The target is 3-hydroxyacyl-[acyl-carrier-protein] dehydratase FabZ from Wolbachia pipientis wMel: MQFNISDIIKTLPHSYPFLLVDRVIECDPGKSIKAIKNVTFNEPFFIGHFPGHPIMPGVLIIESLAQASAICVLGKETIENKVVYLRSIENAKFRKLVTPGDTLILQANIQSVCLGVYKFRCIASVSEEKVAEATISAVLQNK

The starting antibody Fv, with heavy (HC) and light (LC) chains each numbered sequentially: VH: QITLKESGPTLVKPTQTLTLTCTFSGFSLSTSSYNVSWIRQPPGKALEWLASILASGINKYNPSLKSRLTVTKDTSKNQVVLTMTNMDPVDTATYYCARQWVTDIDYWGQGTLVTVSS VL: DIQMTQSPSSLSTSVGDRVTITCRASQDIDDYLAWYQQKPGKAPKLLIYDADSLESGVASRFSGSGSGTDFTFTISSLQPEDVATYFCQQDYKRPYTFGQGTKLEIK

Predicted starting complex, target first:
């Protein structure tokens, strides 16, 4: 299952400048996802992080992984009465800097599902090298 | 259920070429998310990584064995094939195929013992 | 290549005992270290990744620690089903390399 940007906009409530997933290459709903975030010089967060020294904030790499995980939970058949909230971030590690021109590969794999709580192991990579990872929990709720 | 099964000869003579096939059930090798690795374990010794074929199609080989190894993927048969040339008695080992998510091996085959002797 | 050295090579102890196994890398591998359990006649099973993170579905009596070159794997209270060979693996740099293993037995 693949998502273009139009599909992602229909699936997530996020919008510019806080939508941080450009494409889904492969998704097995509720189980696993592989997605892309292109990191360009024009990203709004480079204005402040850091002036003259553009580095993608580590917390926004984690946010990109969380958005990919949310797409995985929701799938293309969006039930408009459902929403996904971030519950926890555990064991976050930032291994390499991410700079303009990088393409983030965002991968999330389900670890457990209990009472509407989805736990994903998440890894972000650039050029097949890990740049960040975390375990992310999200809650699926009715609106 | 996801399973991996190694198949091929259990006895090979020195200098012959070994061909092993890993057949996958319960998932498709046409995915873009998983790598496949070949790993061997000589009797009483440490596991040794031989080769991987990445989801991208790029092959990675153990440099010490690179000239002897070829790995290929046939998505239509859901199979990965390892070829190792010029076998020697020191290559006697249990050979495993394994599925890998990023760097984690989440499923292993049961392994097949290959004995190299005259 | 990065060499992985385990200690001890074998260990015999009683049910309920604390078990400690060490692994040393020949160079700094940060925390890119995994611990596997291999029971006789079975394929290996991942227990610990990133040196200290417990794999999903693995019992909490298993733990790992360390970074850089020195790593420790611990079973807090040995159970009969824990009889196996345990080994470490670095995934910092190809070729990925494994420790020689520690055979754990019950007295």
């Amino acid at each position: 299952m693949q998502f273009n940007i139009s599909d992602i906009i229909k699936t997530l409530p996020h919008s510019y400048p806080f939508l941080l997933v450009d494409r889904v290459i492969e998704c097995d709903p509720g189980k696993s996802i592989k997605a892309i975030k292109n990191v360009t010089f024009n990203e709004p967060f480079f204005i402040g992080h850091f002036p003259g020294h553009p580095i993608m904030p580590g917390v926004l790499i984690i946010e990109s992984l969380a958005q990919a995980s949310a797409i995985c939970v929701l799938g293309k058949e969006t039930i408009e009465n459902k929403v996904v909230y971030l519950r926890s971030i555990e064991n976050a590690k930032f291994r390499k800097l991410v700079t303009p021109g990088d393409t983030l590969i965002l991968q999330a794999n389900i670890q457990s599902v209990c009472l509407g709580v989805y736990k994903f192991r998440c890894i972000a990579s650039v050029s097949e090298e890990k740049v960040a990872e975390a375990t992310i929990s999200a809650v699926l709720q009715n609106k | 259920q996801i399973t991996l099964k190694e198949s091929g000869p259990t006895l090979v003579k020195p200098t012959q070429t070994l061909t092993l096939t890993c057949t996958f059930s319960g998932f498709s090798l046409s995915t873009s998310s998983y790598n496949v690795s070949w790993i061997r374990q000589p009797p009483g010794k440490a596991l040794e990584w031989l080769a991987s074929i990445l989801a991208s199609g790029i092959n990675k080989y153990n440099p010490s064995l690179k000239s002897r190894l070829t790995v290929t993927k046939d998505t239509s048969k859901n199979q990965v094939v390892l070829t190792m040339t010029n076998m020697d008695p020191v290559d006697t080992a249990t050979y495993y195929c394994a599925r890998q998510w990023v760097t984690d091996i989440d499923y292993w085959g049961q392994g097949t013992l290959v004995t190299v002797s005259s | 290549d990065i060499q992985m050295t385990q200690s001890p090579s074998s260990l015999s102890t009683s049910v309920g005992d604390r078990v400690t196994i060490t692994c040393r890398a020949s160079q700094d591998i940060d925390d890119y270290l995994a611990w596997y359990q291999q029971k006789p006649g079975k394929a290996p099973k991942l227990l610990i990744y990133d040196a200290d993170s417990l794999e999903s579905g693995v019992a909490s009596r298993f733990s790992g620690s360390g970074s850089g070159t020195d790593f420790t794997f611990t079973i807090s209270s040995l159970q009969p089903e824990d009889v196996a060979t345990y080994f470490c693996q670095q995934d910092y740099k190809r070729p990925y390399t494994f420790g020689q293993g520690t055979k754990l037995e019950i007295k």

All structures and outcomes here are computed predictions about the interface, not measurements.

Round 1. What do HC K60Y in CDR-H2 and HC T103S in CDR-H3 do to the starting design, the first parent?

Prediction: The calculation is indifferent, and the parent stays. HC position 60 makes no steady contact with either side chain. HC Ser103 hydrogen-bonds to target Lys130, which threonine only grazes, but LC Tyr32 stops resting against that lysine.

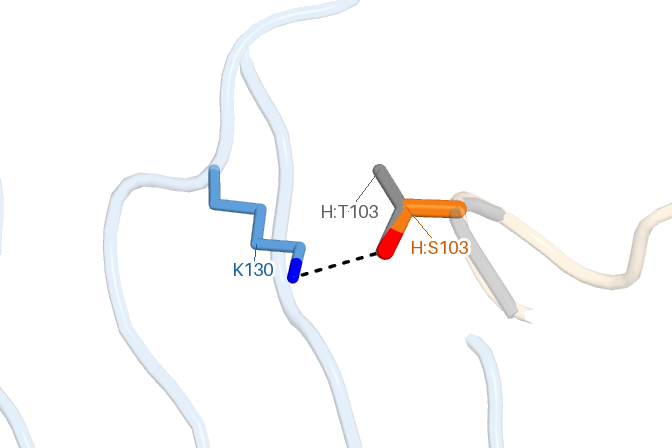
HC T103S beside target Lys130, with the old side chain gray, the new one orange and the target blue. Throughout, dashed lines are the polar contacts of just the one model drawn; only those that persist from model to model count as bonds in the text.

Round 2. How does HC T103Y fare?

Prediction: It is disfavored and dropped. The tyrosine lies against target Glu128, Glu129 and Lys130 and hydrogen-bonds to their backbone. These added contacts do not explain the setback.

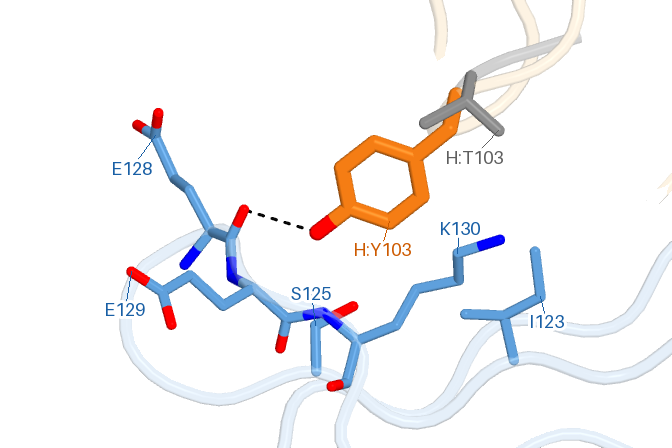
HC T103Y with target Glu128, Glu129 and Lys130.

Round 3. What about HC W101M in CDR-H3 with LC D50H in CDR-L2?

Prediction: The calculation disfavors the pair, so the parent stands. Methionine keeps most of tryptophan's contacts on the target strands but loses Arg121. Histidine gives up salt bridges to target Arg95 and Lys130, hydrogen-bonding to Arg95 and Glu133 instead. Either swap could be responsible.

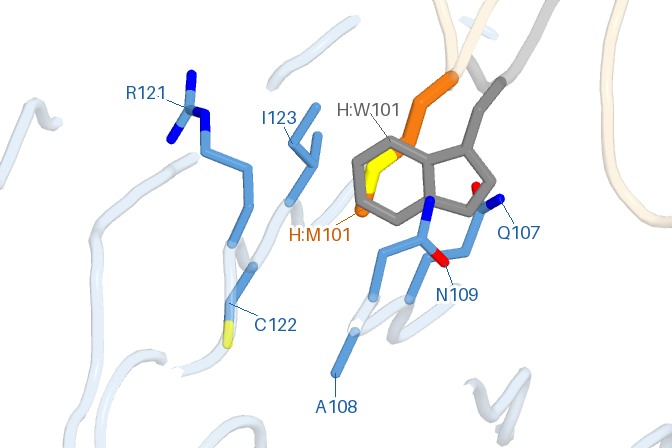
HC W101M with target Gln107, Asn109, Arg121 and Ile123.

Round 4. What follows from HC T31N in CDR-H1 and the framework swap LC Y49R?

Prediction: They are probably disfavored, and neither is kept. Asparagine meets target Glu26 as threonine does. Arginine replaces a neutral ring against target Arg121 with a like charge, so repulsion may contribute.

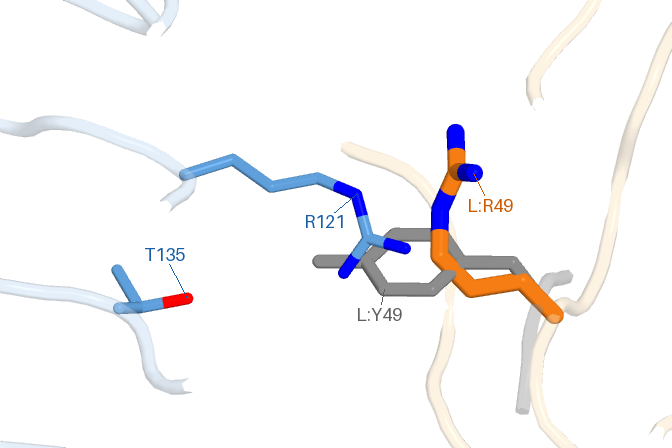
LC Y49R near target Arg121 and Thr135.

Round 5. How does HC S32Y in CDR-H1 compare with the parent?

Prediction: It comes out about level and is left behind. Backbone hydrogen bonds to target Glu26 and Lys34 persist, plausibly because they need no particular side chain. The ring adds packing against target Ile25 and Glu26 without evident benefit.

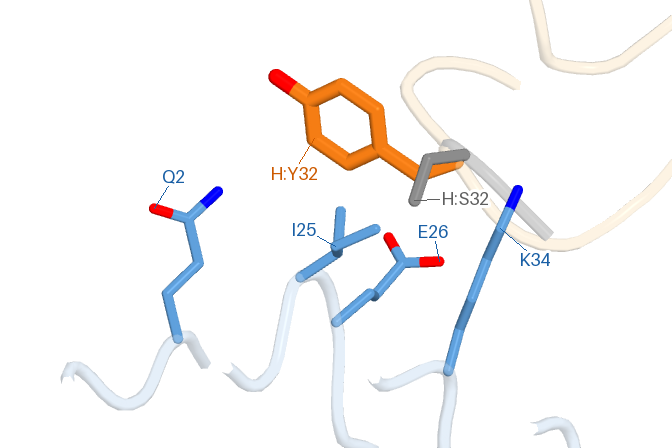
HC S32Y with target Ile25, Glu26 and Lys34.

Round 6. What happens with LC D50K and LC E55L, both in CDR-L2?

Prediction: The calculation has no clear preference, and the parent remains. Lysine forfeits the salt bridges to target Arg95 and Lys130, but bonds to the Asn91 backbone and removes an acid from beside Glu133. These effects may offset each other. LC position 55 stays at the fringe.

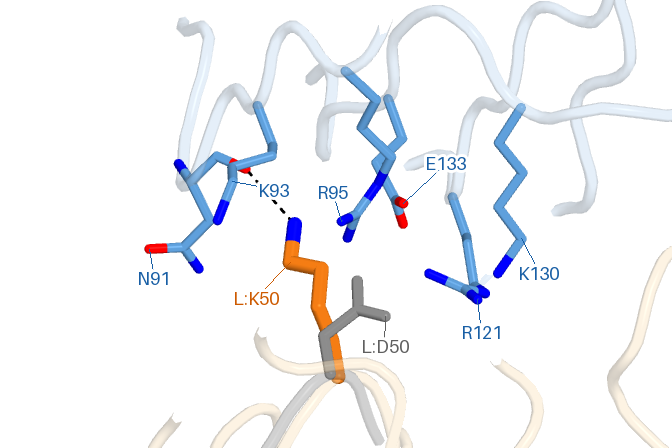
LC D50K among target Asn91, Arg95, Lys130 and Glu133.

Round 7. What is the effect of HC W101F with HC T103D?

Prediction: The pair is slightly favored and becomes the parent. Phenylalanine covers the same target residues as tryptophan: Gln107, Ala108, Asn109, Arg121 and Ile123. Aspartate, like threonine, only brushes target Lys130. Meanwhile HC Tyr34 gains a hydrogen bond to target Asn109, while HC Ser32 and Ser33 lose theirs to target Glu26. This round cannot separate the two swaps.

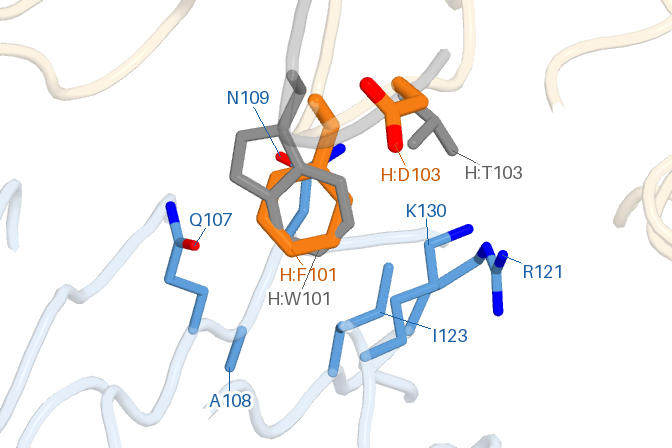
HC W101F and T103D with target Asn109, Arg121, Ile123 and Lys130.

Round 8. How do LC Y32W in CDR-L1 and LC Y49H fare?

Prediction: They are strongly disfavored and discarded. Tryptophan keeps contact with target Arg95 and adds Lys130. Histidine hydrogen-bonds to target Arg121 but lacks tyrosine's bond to Thr135. HC Tyr34 also loses its packing against target Ser32 and Asn109, though these shifts do not clearly account for so large a drop.

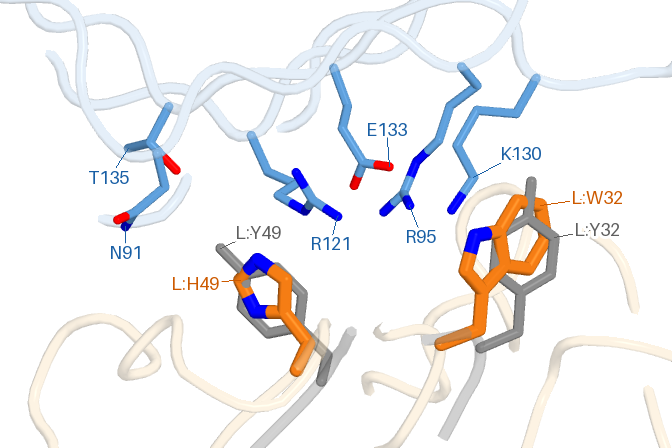
LC Y49H and Y32W with target Arg95, Arg121, Lys130 and Thr135.

Round 9. What does HC F101M do alone?

Prediction: The calculation disfavors it, so phenylalanine stays. As in round 3, methionine reaches target Cys122 and loses Arg121. A flat aromatic ring may suit this patch, including arginine's planar charged group, better than a flexible chain.

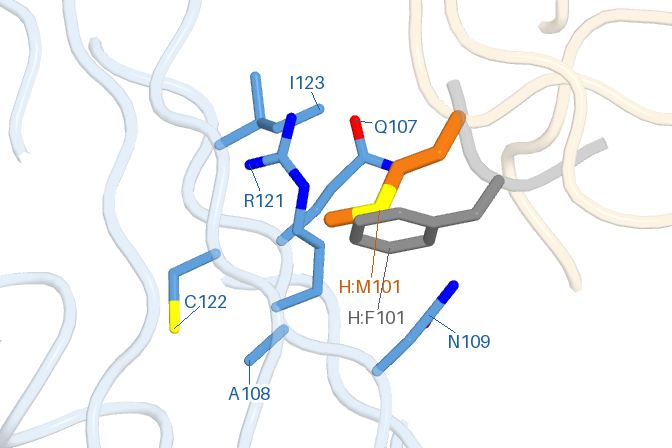
HC F101M with target Arg121, Cys122 and Ile123.

Round 10. What about HC S33I in CDR-H1 with LC S53T in CDR-L2?

Prediction: Favored by the calculation, both pass into the parent. Where HC Ser33 touches only target Lys34, isoleucine spreads across the target's Glu26, Ser32, Ile33 and Lys34. LC position 53 meets target Asn91 either way. The branched hydrophobic side chain's broader packing is the likelier cause, although it is not tested alone.

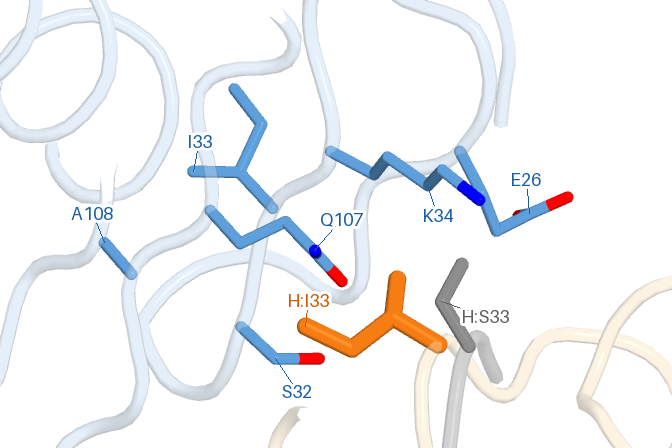
HC S33I against target Glu26, Ser32, Ile33 and Lys34.

Round 11. How does HC F101W perform in this parent?

Prediction: Tryptophan is disfavored and not retained. It keeps phenylalanine's contacts and adds target Cys122, but HC Ile33 loses its hold on the target's Ile33 and Lys34. The bulkier ring may disturb how neighboring CDR-H1 sits.

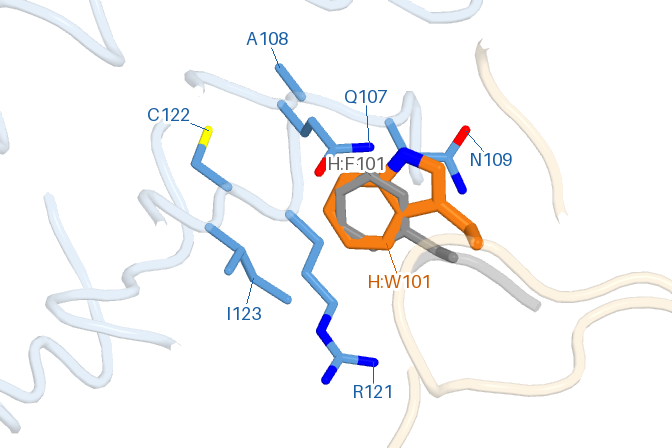
HC F101W with target Gln107, Arg121, Cys122 and Ile123.

Round 12. What comes of HC D104T in CDR-H3?

Prediction: The calculation slightly favors it, giving a new parent. A hydrogen bond replaces the salt bridge to target Arg121, and packing there persists. Charge pairing appears dispensable here, perhaps because a small neutral side chain costs less to remove from water.

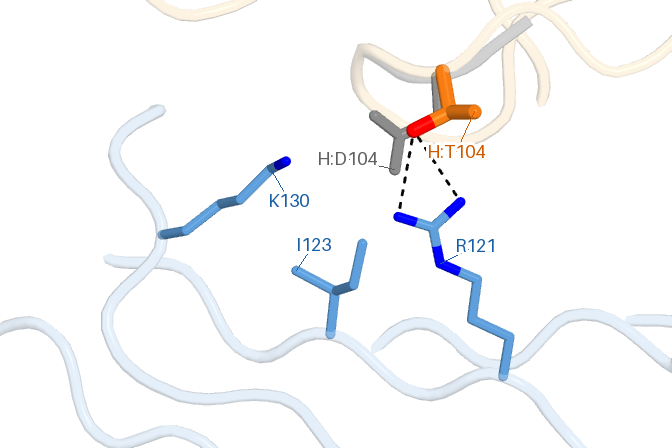
HC D104T with target Arg121, Ile123 and Lys130.

Round 13. How do HC I58N in CDR-H2 and HC T104Q compare with the parent?

Prediction: They are slightly disfavored and set aside. Asparagine just reaches target Glu128, where isoleucine has no steady contact. Glutamine preserves threonine's interactions with target Arg121, but HC Asp106 loses its hydrogen bond to target Asn109. The longer side chain may unsettle the loop, though either swap could contribute.

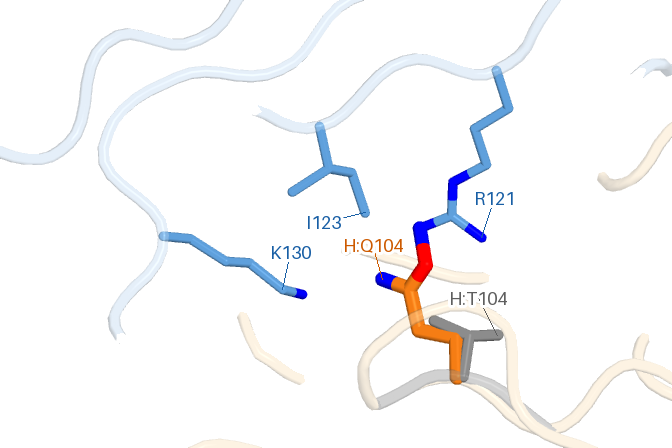
HC T104Q with target Arg121, Ile123 and Lys130.

Round 14. What happens with HC I58K and LC Y49W?

Prediction: The pair is neither favored nor disfavored, leaving the parent in place. Lysine merely skims target Glu128. Tryptophan lies against target Arg121 as tyrosine does, suggesting that either large ring serves.

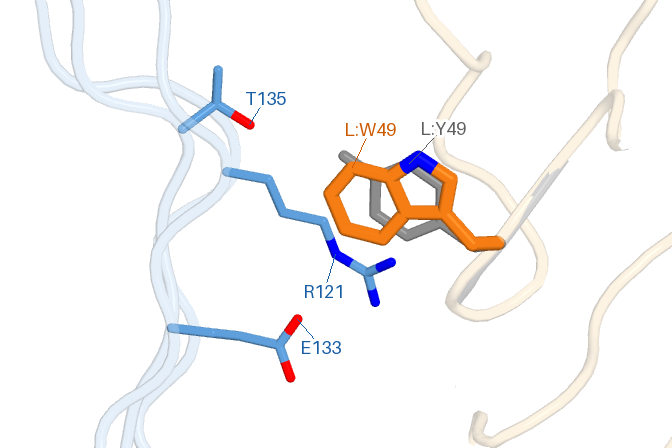
LC Y49W near target Arg121, Glu133 and Thr135.

Round 15. What is the effect of HC F101D with HC V102D?

Prediction: The calculation strongly disfavors them, and neither is kept. In the parent, phenylalanine covers its strand patch and valine leans on target Ile123. The variant cannot be placed reliably, so its contacts are unknown. Presumably the charges remove hydrophobic packing and are costly to bury.

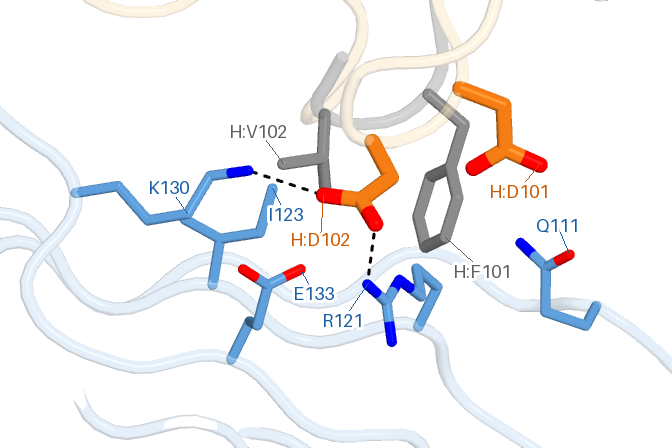
HC F101D and V102D near target Arg121 and Ile123, with the old binder overlaid on the new pose.

Round 16. What about HC Y34S in CDR-H1 with HC F101S?

Prediction: This pair is heavily disfavored, and the parent stands. Serines replace the tyrosine that meets target Ser32 and Asn109 and the phenylalanine that also contacts Asn109. No trustworthy arrangement of the complex emerges, plausibly because small polar side chains cannot supply the lost surface.

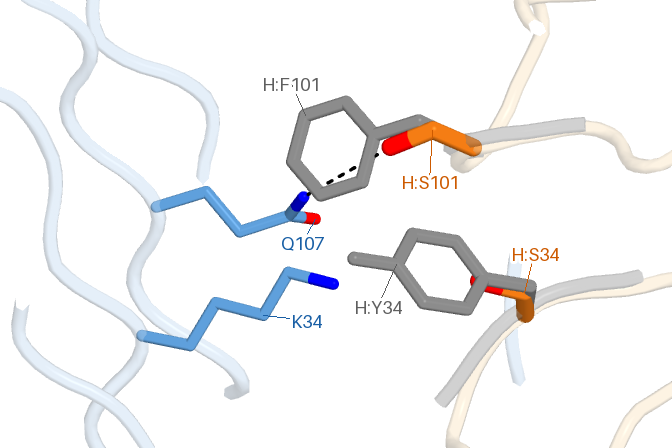
HC F101S and Y34S near target Lys34 and Gln107, with the old binder overlaid on the new pose.

The best design overall comes from round 12 and carries HC S33I, W101F, T103D and D104T with LC S53T. The calculation strongly favors it over the start and models its interface with confidence.

Its sequence: VH: QITLKESGPTLVKPTQTLTLTCTFSGFSLSTSIYNVSWIRQPPGKALEWLASILASGINKYNPSLKSRLTVTKDTSKNQVVLTMTNMDPVDTATYYCARQFVDTIDYWGQGTLVTVSS VL: DIQMTQSPSSLSTSVGDRVTITCRASQDIDDYLAWYQQKPGKAPKLLIYDADTLESGVASRFSGSGSGTDFTFTISSLQPEDVATYFCQQDYKRPYTFGQGTKLEIK

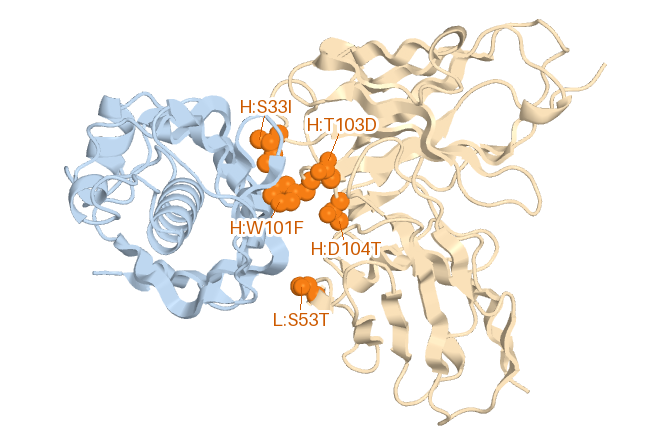
The whole final complex, with the target pale blue, the binder pale orange and side chains that differ from the start as orange spheres.

Against FabZ, the predictions favor an aromatic ring at HC position 101, covering target Gln107, Ala108, Asn109, Arg121 and Ile123, with phenylalanine preferred to tryptophan or methionine. In the favored design, hydrophobic HC Val102 and Ile33 extend that packing, and HC Tyr34 and Asp106 hydrogen-bond to target Asn109. Target Arg121 is best served by a small neutral threonine at HC position 104 and by tyrosine or tryptophan at LC position 49.

Acidic LC Asp30, Asp31, Asp50 and Asp52 form modelled salt bridges with the target's Lys93 and Arg95 patch, although LC position 50 tolerates lysine in one pairing. LC Tyr32 rests against target Arg95 and Lys130.

The predictions argue against tyrosine at HC position 103. On the evidence of paired swaps, they also discourage aspartates at HC positions 101 and 102, serines at HC positions 34 and 101, LC Trp32 with His49, and probably LC Arg49 with HC Asn31. Extra contacts alone do not reliably improve predicted binding.